The starting design is a nanobody that sits against a largely helical patch of Mediator of RNA polymerase II transcription subunit 31 from Coccomyxa, using all three CDR loops and some framework.

Target sequence, which may be one domain of the protein: MAALPDERRRFELELEFINSLANPQYVQWIAQTYGNDTSFLEYLQYLLYWKQPQFAKYIIYPHSLHFLGLLQSPEFRTAVALAPVRELIENQQFFMWQHFRKDRELSHEGSNASADQR

Starting nanobody: EVQLVESGGGLVQPGGSLRLSCAASGGTLGNSPIGWFRQAPGKEREFVAAISKKFGIIAYADSVKGRFTISADNSKNTAYLQMNSLKPEDTAVYYCAKAIEVNTYDWGQGTLVTVSS

Predicted starting complex, target first:
């Protein structure tokens, strides 16, 4: 059986999905649409393994992993699902998290896949 | 049962300011997201502002950005809405809401804000 090709396909699909979490509009849509869907929430929890250094290095947008972590919280899903939070999430959270992430980057080994913050 | 009581509404001239309070009793605001909504006569209820201190999320409707400020003080179990540069179109009953689940809220009874000359 071609387990390696299937595992590569799964890896690529998961990576593509996680990188899409860099888009706050998509994060809000996920919370509004699937915020109470138990199967989807279990899938998000399964994806947390991408936070391990050997997987995190492939993430193009490092805040994708941060949003993945936040989506685990029912409180975050209810907060981001409030309309119209999209624009403020993009501005306030991104800038606040840039400052937080800048401080944390000195302590994060293997986060080289993180994009250099501009 | 958590009960939310809004206060601080009243009559104010255009350009004036008011501060609304939303006090919780019978329970805590805790880490729940808190929102302010308003409903003008003959209109549907609309979103005004939301805060989640746990996640550092603050959001405003476009119509109030730069004029209104939401905050919460967990030690007083109270959320606030500071309203500056008030306009006649801000006239409405203002409600606070505690988010229970996605799109599910506990509501207060409302406080009337009237902005007129």
């Amino acid at each position: 059986m071609a387990a390696l090709p299937d595992e590569r396909r799964r890896f690529e699909l998961e990576l593509e999905f996680i990188n899409s979490l860099a888009n706050p509009q998509y994060v809000q849509w996920i919370a509004q649409t699937y915020g109470n869907d138990t199967s989807f929430l279990e899938y998000l929890q399964y994806l947390l393994y991408w936070k391990q250094p050997q997987f995190a290095k492939y993430i193009i947008y490092p805040h994708s992993l941060h949003f993945l972590g936040l989506l685990q919280s029912p409180e975050f899903r209810t907060a981001v699902a409030l309309a119209p939070v999209r624009e403020l999430i993009e501005n306030q959270q991104f800038f606040m998290w840039q400052h937080f992430r800048k401080d944390r980057e000195l302590s994060h080994e293997g986060s080289n896949a993180s994009a250099d913050q501009r | 049962e958590v009960q939310l009581v809004e206060s601080g509404g009243g009559l104010v001239q255009p350009g004036g300011s008011l501060r609304l309070s939303c006090a919780a009793s019978g329970g805590t605001l805790g880490n729940s997201p808190i929102g302010w909504f308003r409903q003008a006569p003959g209109k549907e209820r609309e979103f005004v502002a939301a805060i989640s201190k746990k996640f550092g999320i603050i959001a405003y409707a476009d119509s109030v950005k730069g004029r209104f400020t939401i905050s919460a003080d967990n030690s007083k179990n109270t959320a606030y809405l500071q309203m500056n540069s008030l306009k006649p179109e801000d006239t409405a009953v203002y409600y606070c809401a505690k988010a229970i689940e996605v799109n599910t809220y506990d509501w207060g009874q409302g406080t009337l804000v009237t902005v007129s000359s």

Numbering runs sequentially along each chain, not by an antibody scheme. In CDR1, the binder's Pro33 rests on the target's Thr78 and Ala79. In CDR2, Lys54 forms a salt bridge with target Glu75, Phe55 lies against Leu70, Ser73, Glu75 and Phe76, Ile57 meets Phe76, and Ala59 meets Leu88. In CDR3, Ala99 contacts target Thr78, Val102 contacts Gly35 and Arg77, and Tyr105 contacts Leu82. Framework Phe47 covers target Ala83 and Pro84, while Lys65 pairs with target Glu87 and the like-charged Asp62 sits nearby.

All structures here, and all verdicts on binding, come from computation rather than measurement. Every edit is to the nanobody, and each design is compared with the working design, the best up to that point.

The first design changes glycine 56 to isoleucine, at a CDR2 position with no lasting target contact. Predicted binding is about the same, and the edit is not kept. Ile56 only grazes target Phe95, the pose shifts, and Lys54 loses its salt bridge to target Glu75.

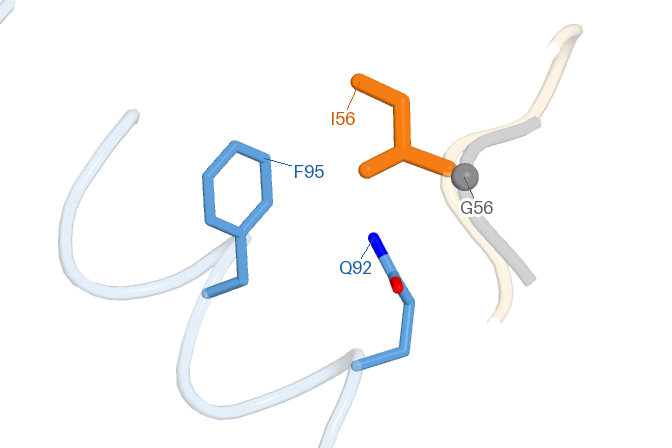
Glycine 56 to isoleucine near target Gln92 and Phe95, with the old side chain gray, the new one orange and target residues blue. In every panel, a dashed line is a polar contact in that particular model; the description keeps to bonds found in a majority of the models.

The next design changes the same glycine 56 to leucine. The modelled interaction holds level, so glycine stays. Leu56 settles against target Phe95, and the binder's Ala50 picks up target Leu82. Added hydrophobic contact here apparently brings no net benefit.

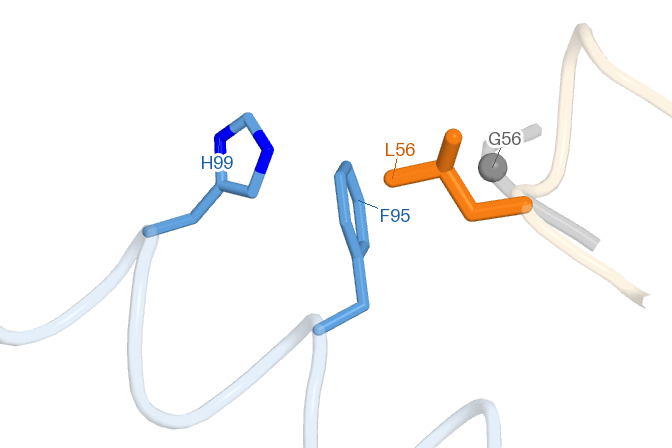
Glycine 56 to leucine, with target Phe95 and His99.

Three edits come together: proline 33 to arginine, phenylalanine 55 to leucine and valine 102 to isoleucine. The old residues contact target Thr78 and Ala79, the patch around Phe76, and Gly35 and Arg77, respectively. The combination is predicted to diminish binding and is dropped. No reliable pose emerges, and with three contact points altered, none can be singled out.

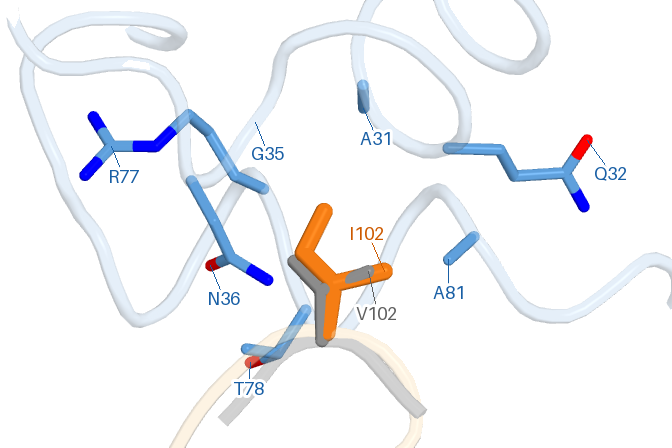
Valine 102 to isoleucine, with target Ala31, Gln32, Gly35, Asn36, Arg77, Thr78 and Ala81.

Changing asparagine 31 to leucine replaces a CDR1 residue that just brushes target Glu75. Predicted binding hardly moves, and the working design stands. Leu31 finds no regular partner, so little seems to be lost or gained.

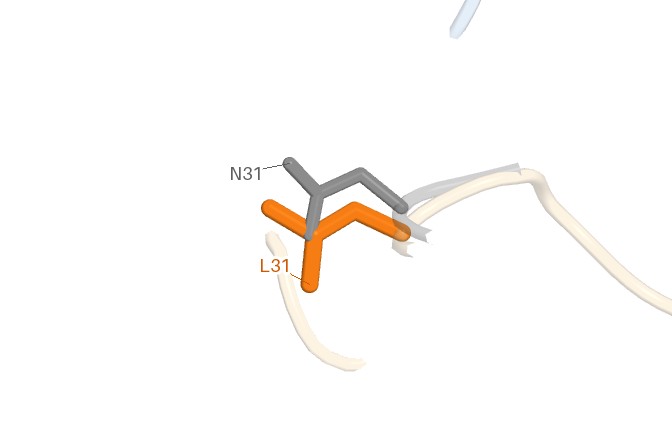
Asparagine 31 to leucine, with the old binder laid onto the new pose and no target residue close enough to draw.

In CDR3, tyrosine 105 to proline replaces the ring that leans on target Leu82. The modelled interaction gets weaker, and tyrosine is retained. The variant cannot be placed with confidence. Proline removes the aromatic surface and restricts the backbone, and either could be the cause.

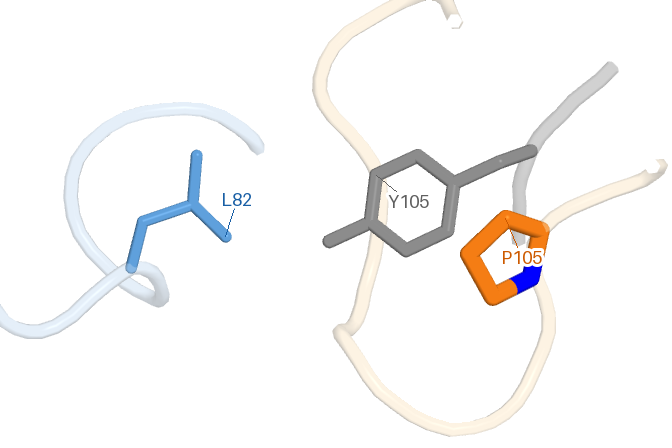
Tyrosine 105 to proline, with target Leu82.

Another CDR3 design changes glutamate 101 to threonine, where the glutamate makes marginal contact with target Asn36 and Thr78. This is predicted to leave binding much as it was, and is not adopted. Thr101 hydrogen-bonds to Asn36, but an exposed hydrogen bond may do little more than replace one with water.

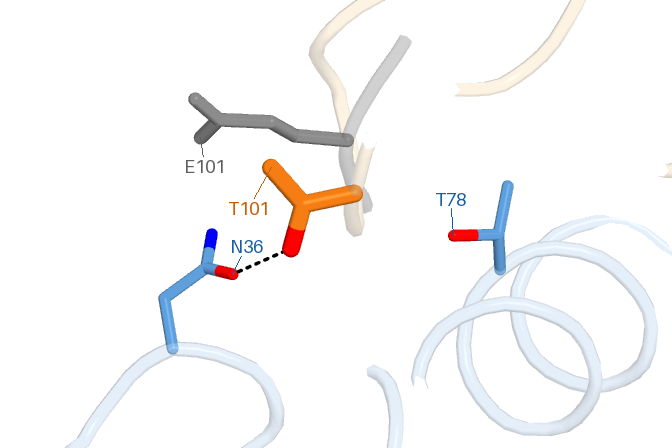
Glutamate 101 to threonine, with target Asn36 and Thr78.

A CDR2 design combines serine 52 to glutamate, glycine 56 to tryptophan and alanine 59 to leucine. Ser52 skims target Ala79, Gly56 has no settled contact, and Ala59 rests on target Leu88. Predicted binding is weaker, and all three are discarded. There is no dependable pose to inspect. Every edit adds bulk, so crowding is plausible, as is repulsion between Glu52 and target Glu75.

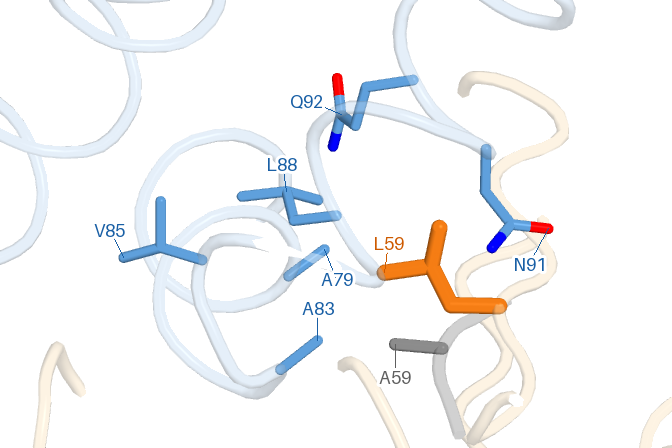
Alanine 59 to leucine, with target Ala79, Ala83, Val85, Leu88, Asn91 and Gln92.

Next, alanine 99 to glutamate alters a small CDR3 residue lying against target Thr78. The edit is predicted to diminish binding, so alanine stays. The model finds no convincing placement. A longer, charged side chain probably fits poorly here and may bring its charge close to target Glu75.

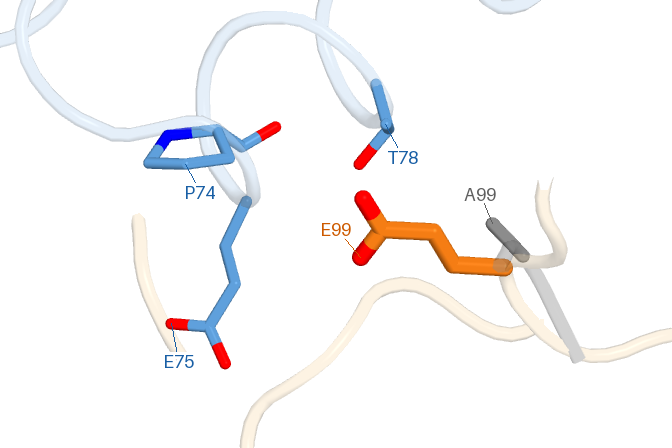
Alanine 99 to glutamate, with the variant laid onto the earlier pose beside target Pro74, Glu75 and Thr78.

Back in CDR2, isoleucine 58 to tyrosine replaces a residue in faint contact with target Leu88. The modelled interaction gets stronger, and this becomes the working design. Tyr58 itself only brushes target Asn91, but the binder's Ala50 now meets target Leu82, and Phe55 and Ile57 both reach target Ala79. The benefit seems indirect, perhaps from a better seating of the loop.

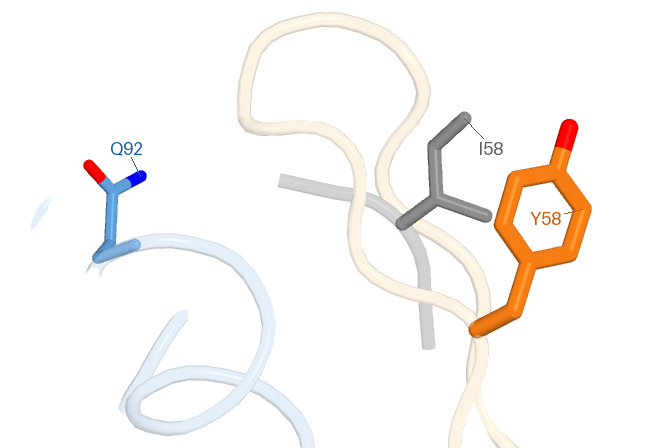
Isoleucine 58 to tyrosine, with target Gln92.

The following design joins proline 33 to leucine, alanine 59 to glycine and tyrosine 105 to threonine. Pro33 sits on target Thr78 and Ala79, Ala59 now grazes target Ala83 and Glu87, and Tyr105 lies on target Leu82. Predicted binding is much weaker, and the set is rejected. No trustworthy pose results. Losing the Tyr105 ring may contribute, but the effects cannot be separated.

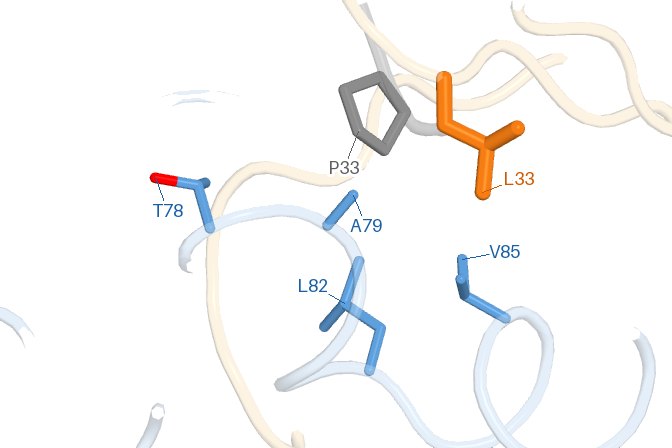
Proline 33 to leucine, with target Thr78, Ala79, Leu82 and Val85.

Another design carries tyrosine 58 to isoleucine, isoleucine 100 to proline and threonine 104 to arginine. Tyr58 and Ile100 lightly touch target Asn91 and Thr78, respectively, and Thr104 has no steady partner. The modelled interaction gets weaker, so the working design is unchanged. The edited positions contact the target much as before, but Phe55 and Ile57 leave target Ala79, gaining Ser73 and Phe76. This fits with undoing the effect of Tyr58, though the CDR3 edits may share responsibility.

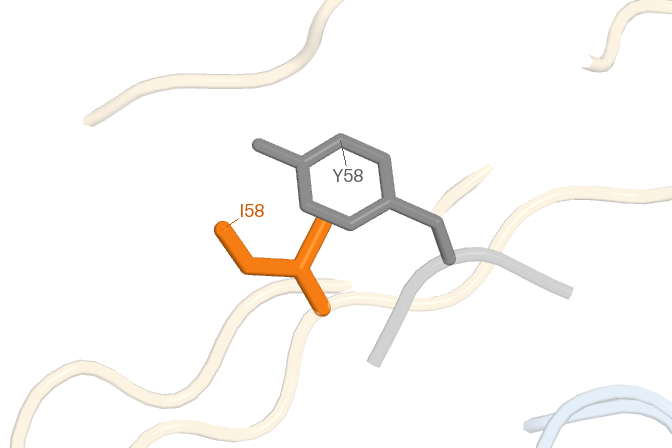
Tyrosine 58 to isoleucine, with no target residue near enough to draw.

On its own, proline 33 to valine changes the CDR1 residue resting on target Thr78 and Ala79. This is predicted to boost binding greatly, and Val33 joins Tyr58 in the working design. Valine keeps both partners while the pose shifts. Lys54 gains packing against target Glu75, Phe55 against Ser73 and Ile57 against Val85, while Phe37 and Ala50 leave target Leu82 and Phe47 leaves Ala83. Valine probably suits these small target side chains while freeing the backbone from proline's ring.

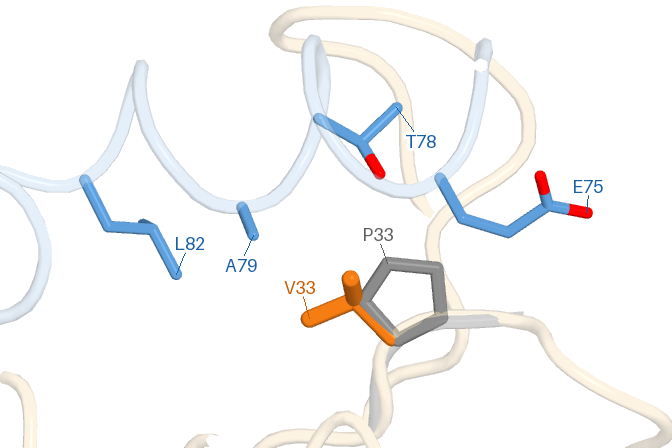
Proline 33 to valine, with the old binder laid onto the new pose beside target Glu75, Thr78, Ala79 and Leu82.

With isoleucine 57 to leucine, the edit falls on the CDR2 residue now lying against target Val85. Predicted binding is essentially unchanged, and isoleucine remains. Leu57 contacts target Leu88 instead, apparently an even trade of hydrophobic partners.

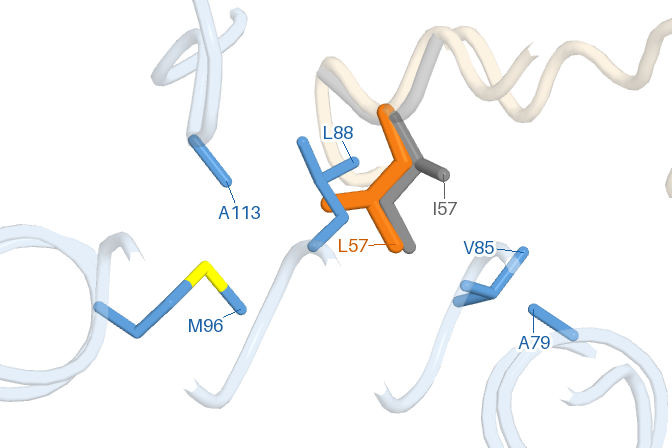
Isoleucine 57 to leucine, with the old binder laid onto the new pose beside target Ala79, Val85, Leu88, Met96 and Ala113.

The next design combines alanine 50 to isoleucine, valine 102 to leucine and asparagine 103 to leucine. Ala50 grazes target Leu82, and Asn103 grazes target Gln32 and Ala81. Val102 nestles among target Ala31, Gly35, Arg77 and Thr78, with a backbone hydrogen bond to Asn36. The modelled interaction gets far weaker, and the edits are dropped. Ile50 now presses on Leu82 and Leu103 skims Ala81, but Leu102 contacts only Ala31 and Gln32, without the hydrogen bond. Val33 trades target Ala79 for Glu75, and Lys54 and Glu101 lose packing. A dislodged CDR3 is a likely cause, though no edit is isolated.

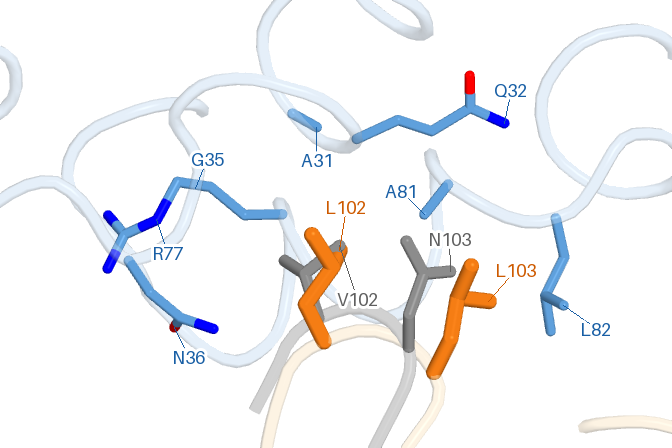
Valine 102 to leucine and asparagine 103 to leucine, with target Ala31, Gln32, Gly35, Asn36, Arg77, Ala81 and Leu82.

Another brings together asparagine 31 to serine, serine 32 to glycine and isoleucine 100 to aspartate. Asn31 now lies against target Glu75, Ser32 brushes it, and Ile100 has no regular contact. Predicted binding is stronger, and all three enter the working design. Ser31 only skims Glu75, and Asp100 skims target Pro74, Glu75 and Thr78. However, the Gly32 backbone and Ser52 now hydrogen-bond to Glu75, and the Glu101 backbone to Thr78. The Lys54 salt bridge goes, as does packing by Ala99 and Glu101. Smaller CDR1 residues may let the loops close around Glu75, but the credit belongs to the set.

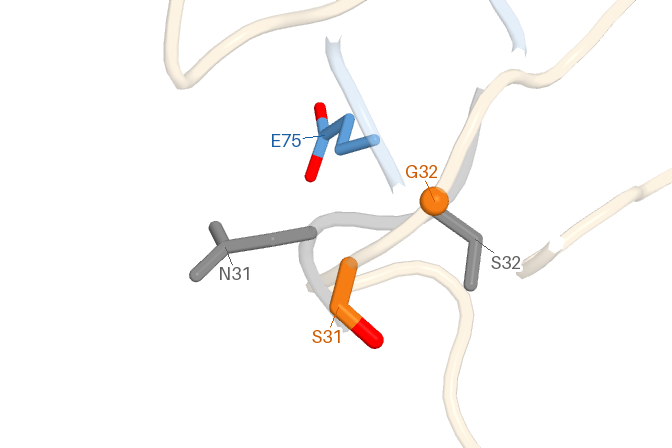
Asparagine 31 to serine and serine 32 to glycine, with target Glu75.

Then come glycine 32 to proline, phenylalanine 55 to tyrosine and glutamate 101 to tyrosine. The Gly32 and Glu101 backbones bond to target Glu75 and Thr78, respectively, and Phe55 covers target Leu70, Ser73, Glu75 and Phe76. Together the edits are predicted to diminish binding sharply, and none is kept. The pose is too uncertain to read, and any of these three disturbed contacts could matter.

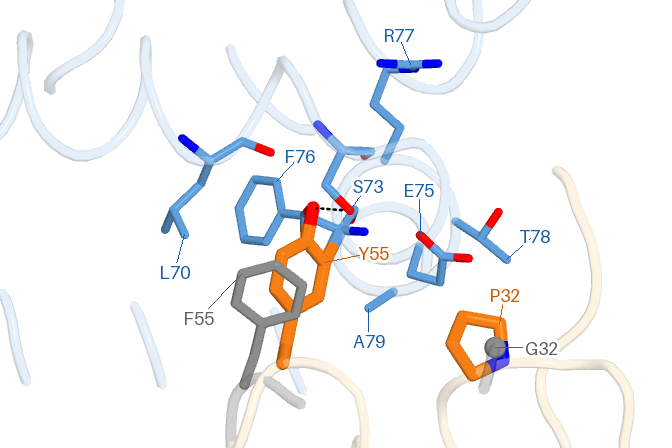
Phenylalanine 55 to tyrosine and glycine 32 to proline, with target Leu70, Ser73 and Glu75 through Ala79.

Changing serine 52 to aspartate replaces a CDR2 residue that both contacts and hydrogen-bonds to target Glu75. Predicted binding is far weaker, so serine stays. No credible pose is found. Aspartate likely swaps a hydrogen-bond donor for a negative charge that repels the glutamate.

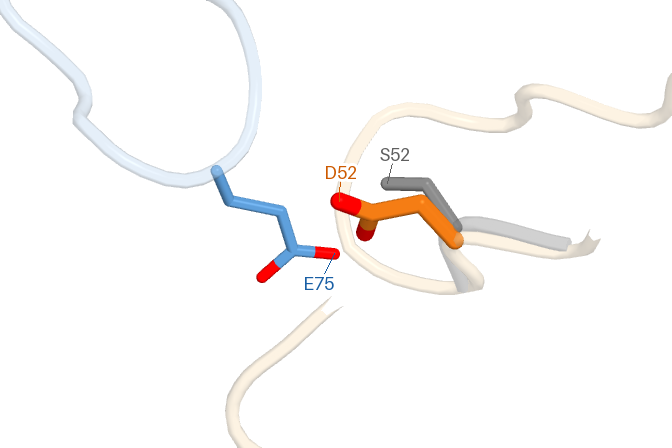
Serine 52 to aspartate, with the variant laid onto the earlier pose beside target Glu75.

Taken alone, glycine 32 to proline alters the residue whose backbone bonds to target Glu75. The modelled interaction gets weaker, and glycine is retained. Pro32 merely grazes Glu75, and Glu101 loses its backbone bond to target Thr78. Proline has no amide hydrogen to donate, which probably explains the loss. The drop is smaller than with the two tyrosines added, suggesting that at least one of them also costs something.

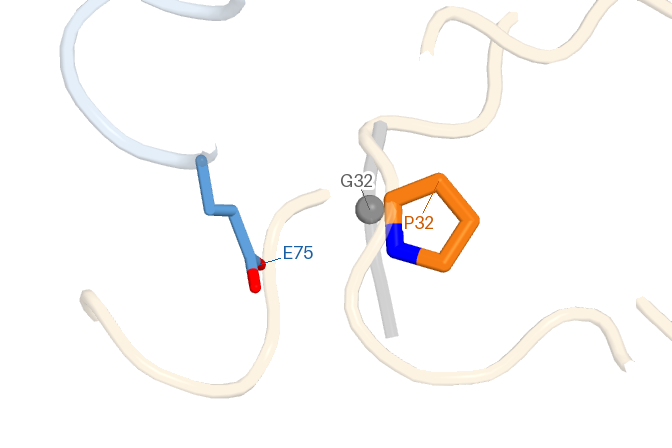
Glycine 32 to proline, with target Glu75.

The best design overall carries Ser31, Gly32, Val33, Tyr58 and Asp100. Its predicted binding is far stronger than that of the start, and its interface is modelled with confidence.

Final nanobody: EVQLVESGGGLVQPGGSLRLSCAASGGTLGSGVIGWFRQAPGKEREFVAAISKKFGIYAYADSVKGRFTISADNSKNTAYLQMNSLKPEDTAVYYCAKADEVNTYDWGQGTLVTVSS

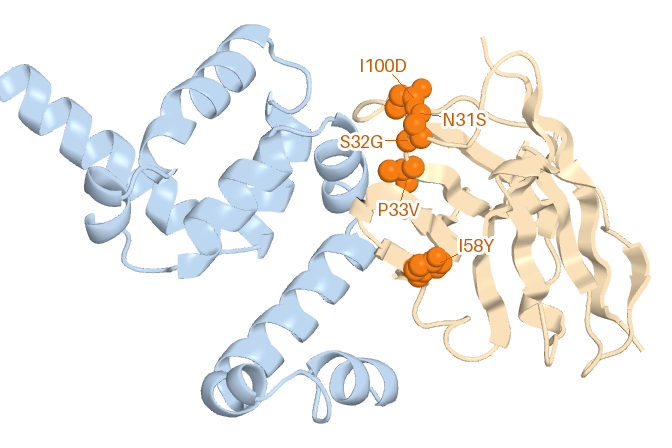
The whole final complex, with the target pale blue, the binder pale orange and side chains that differ from the start as orange spheres.

The predictions favor a binder that offers neutral hydrogen-bond donors to target Glu75, here the Gly32 backbone and Ser52, while the Lys54 salt bridge appears dispensable. They favor compact, branched Val33 on target Thr78 and Ala79, and tyrosine at 58, apparently for its effect on neighboring residues. Phe55 covers the target's Leu70 and Phe76 patch, and nonpolar Phe47, Ile57 and Ala59 cover Pro84 and Val85, with leucine tolerated at 57. In CDR3, Val102 fits against target Ala31 and Arg77, and the backbone at 101 and 102 bonds to Thr78 and Asn36. Phe55 and Val102 are replaced only in combinations, so the case for those exact side chains is less firm.

The predictions disfavor acidic side chains at 52 and 99, although Asp100 is accommodated, and proline at 32 or 105. Extra hydrophobic bulk at 31 or 56 brings no predicted gain.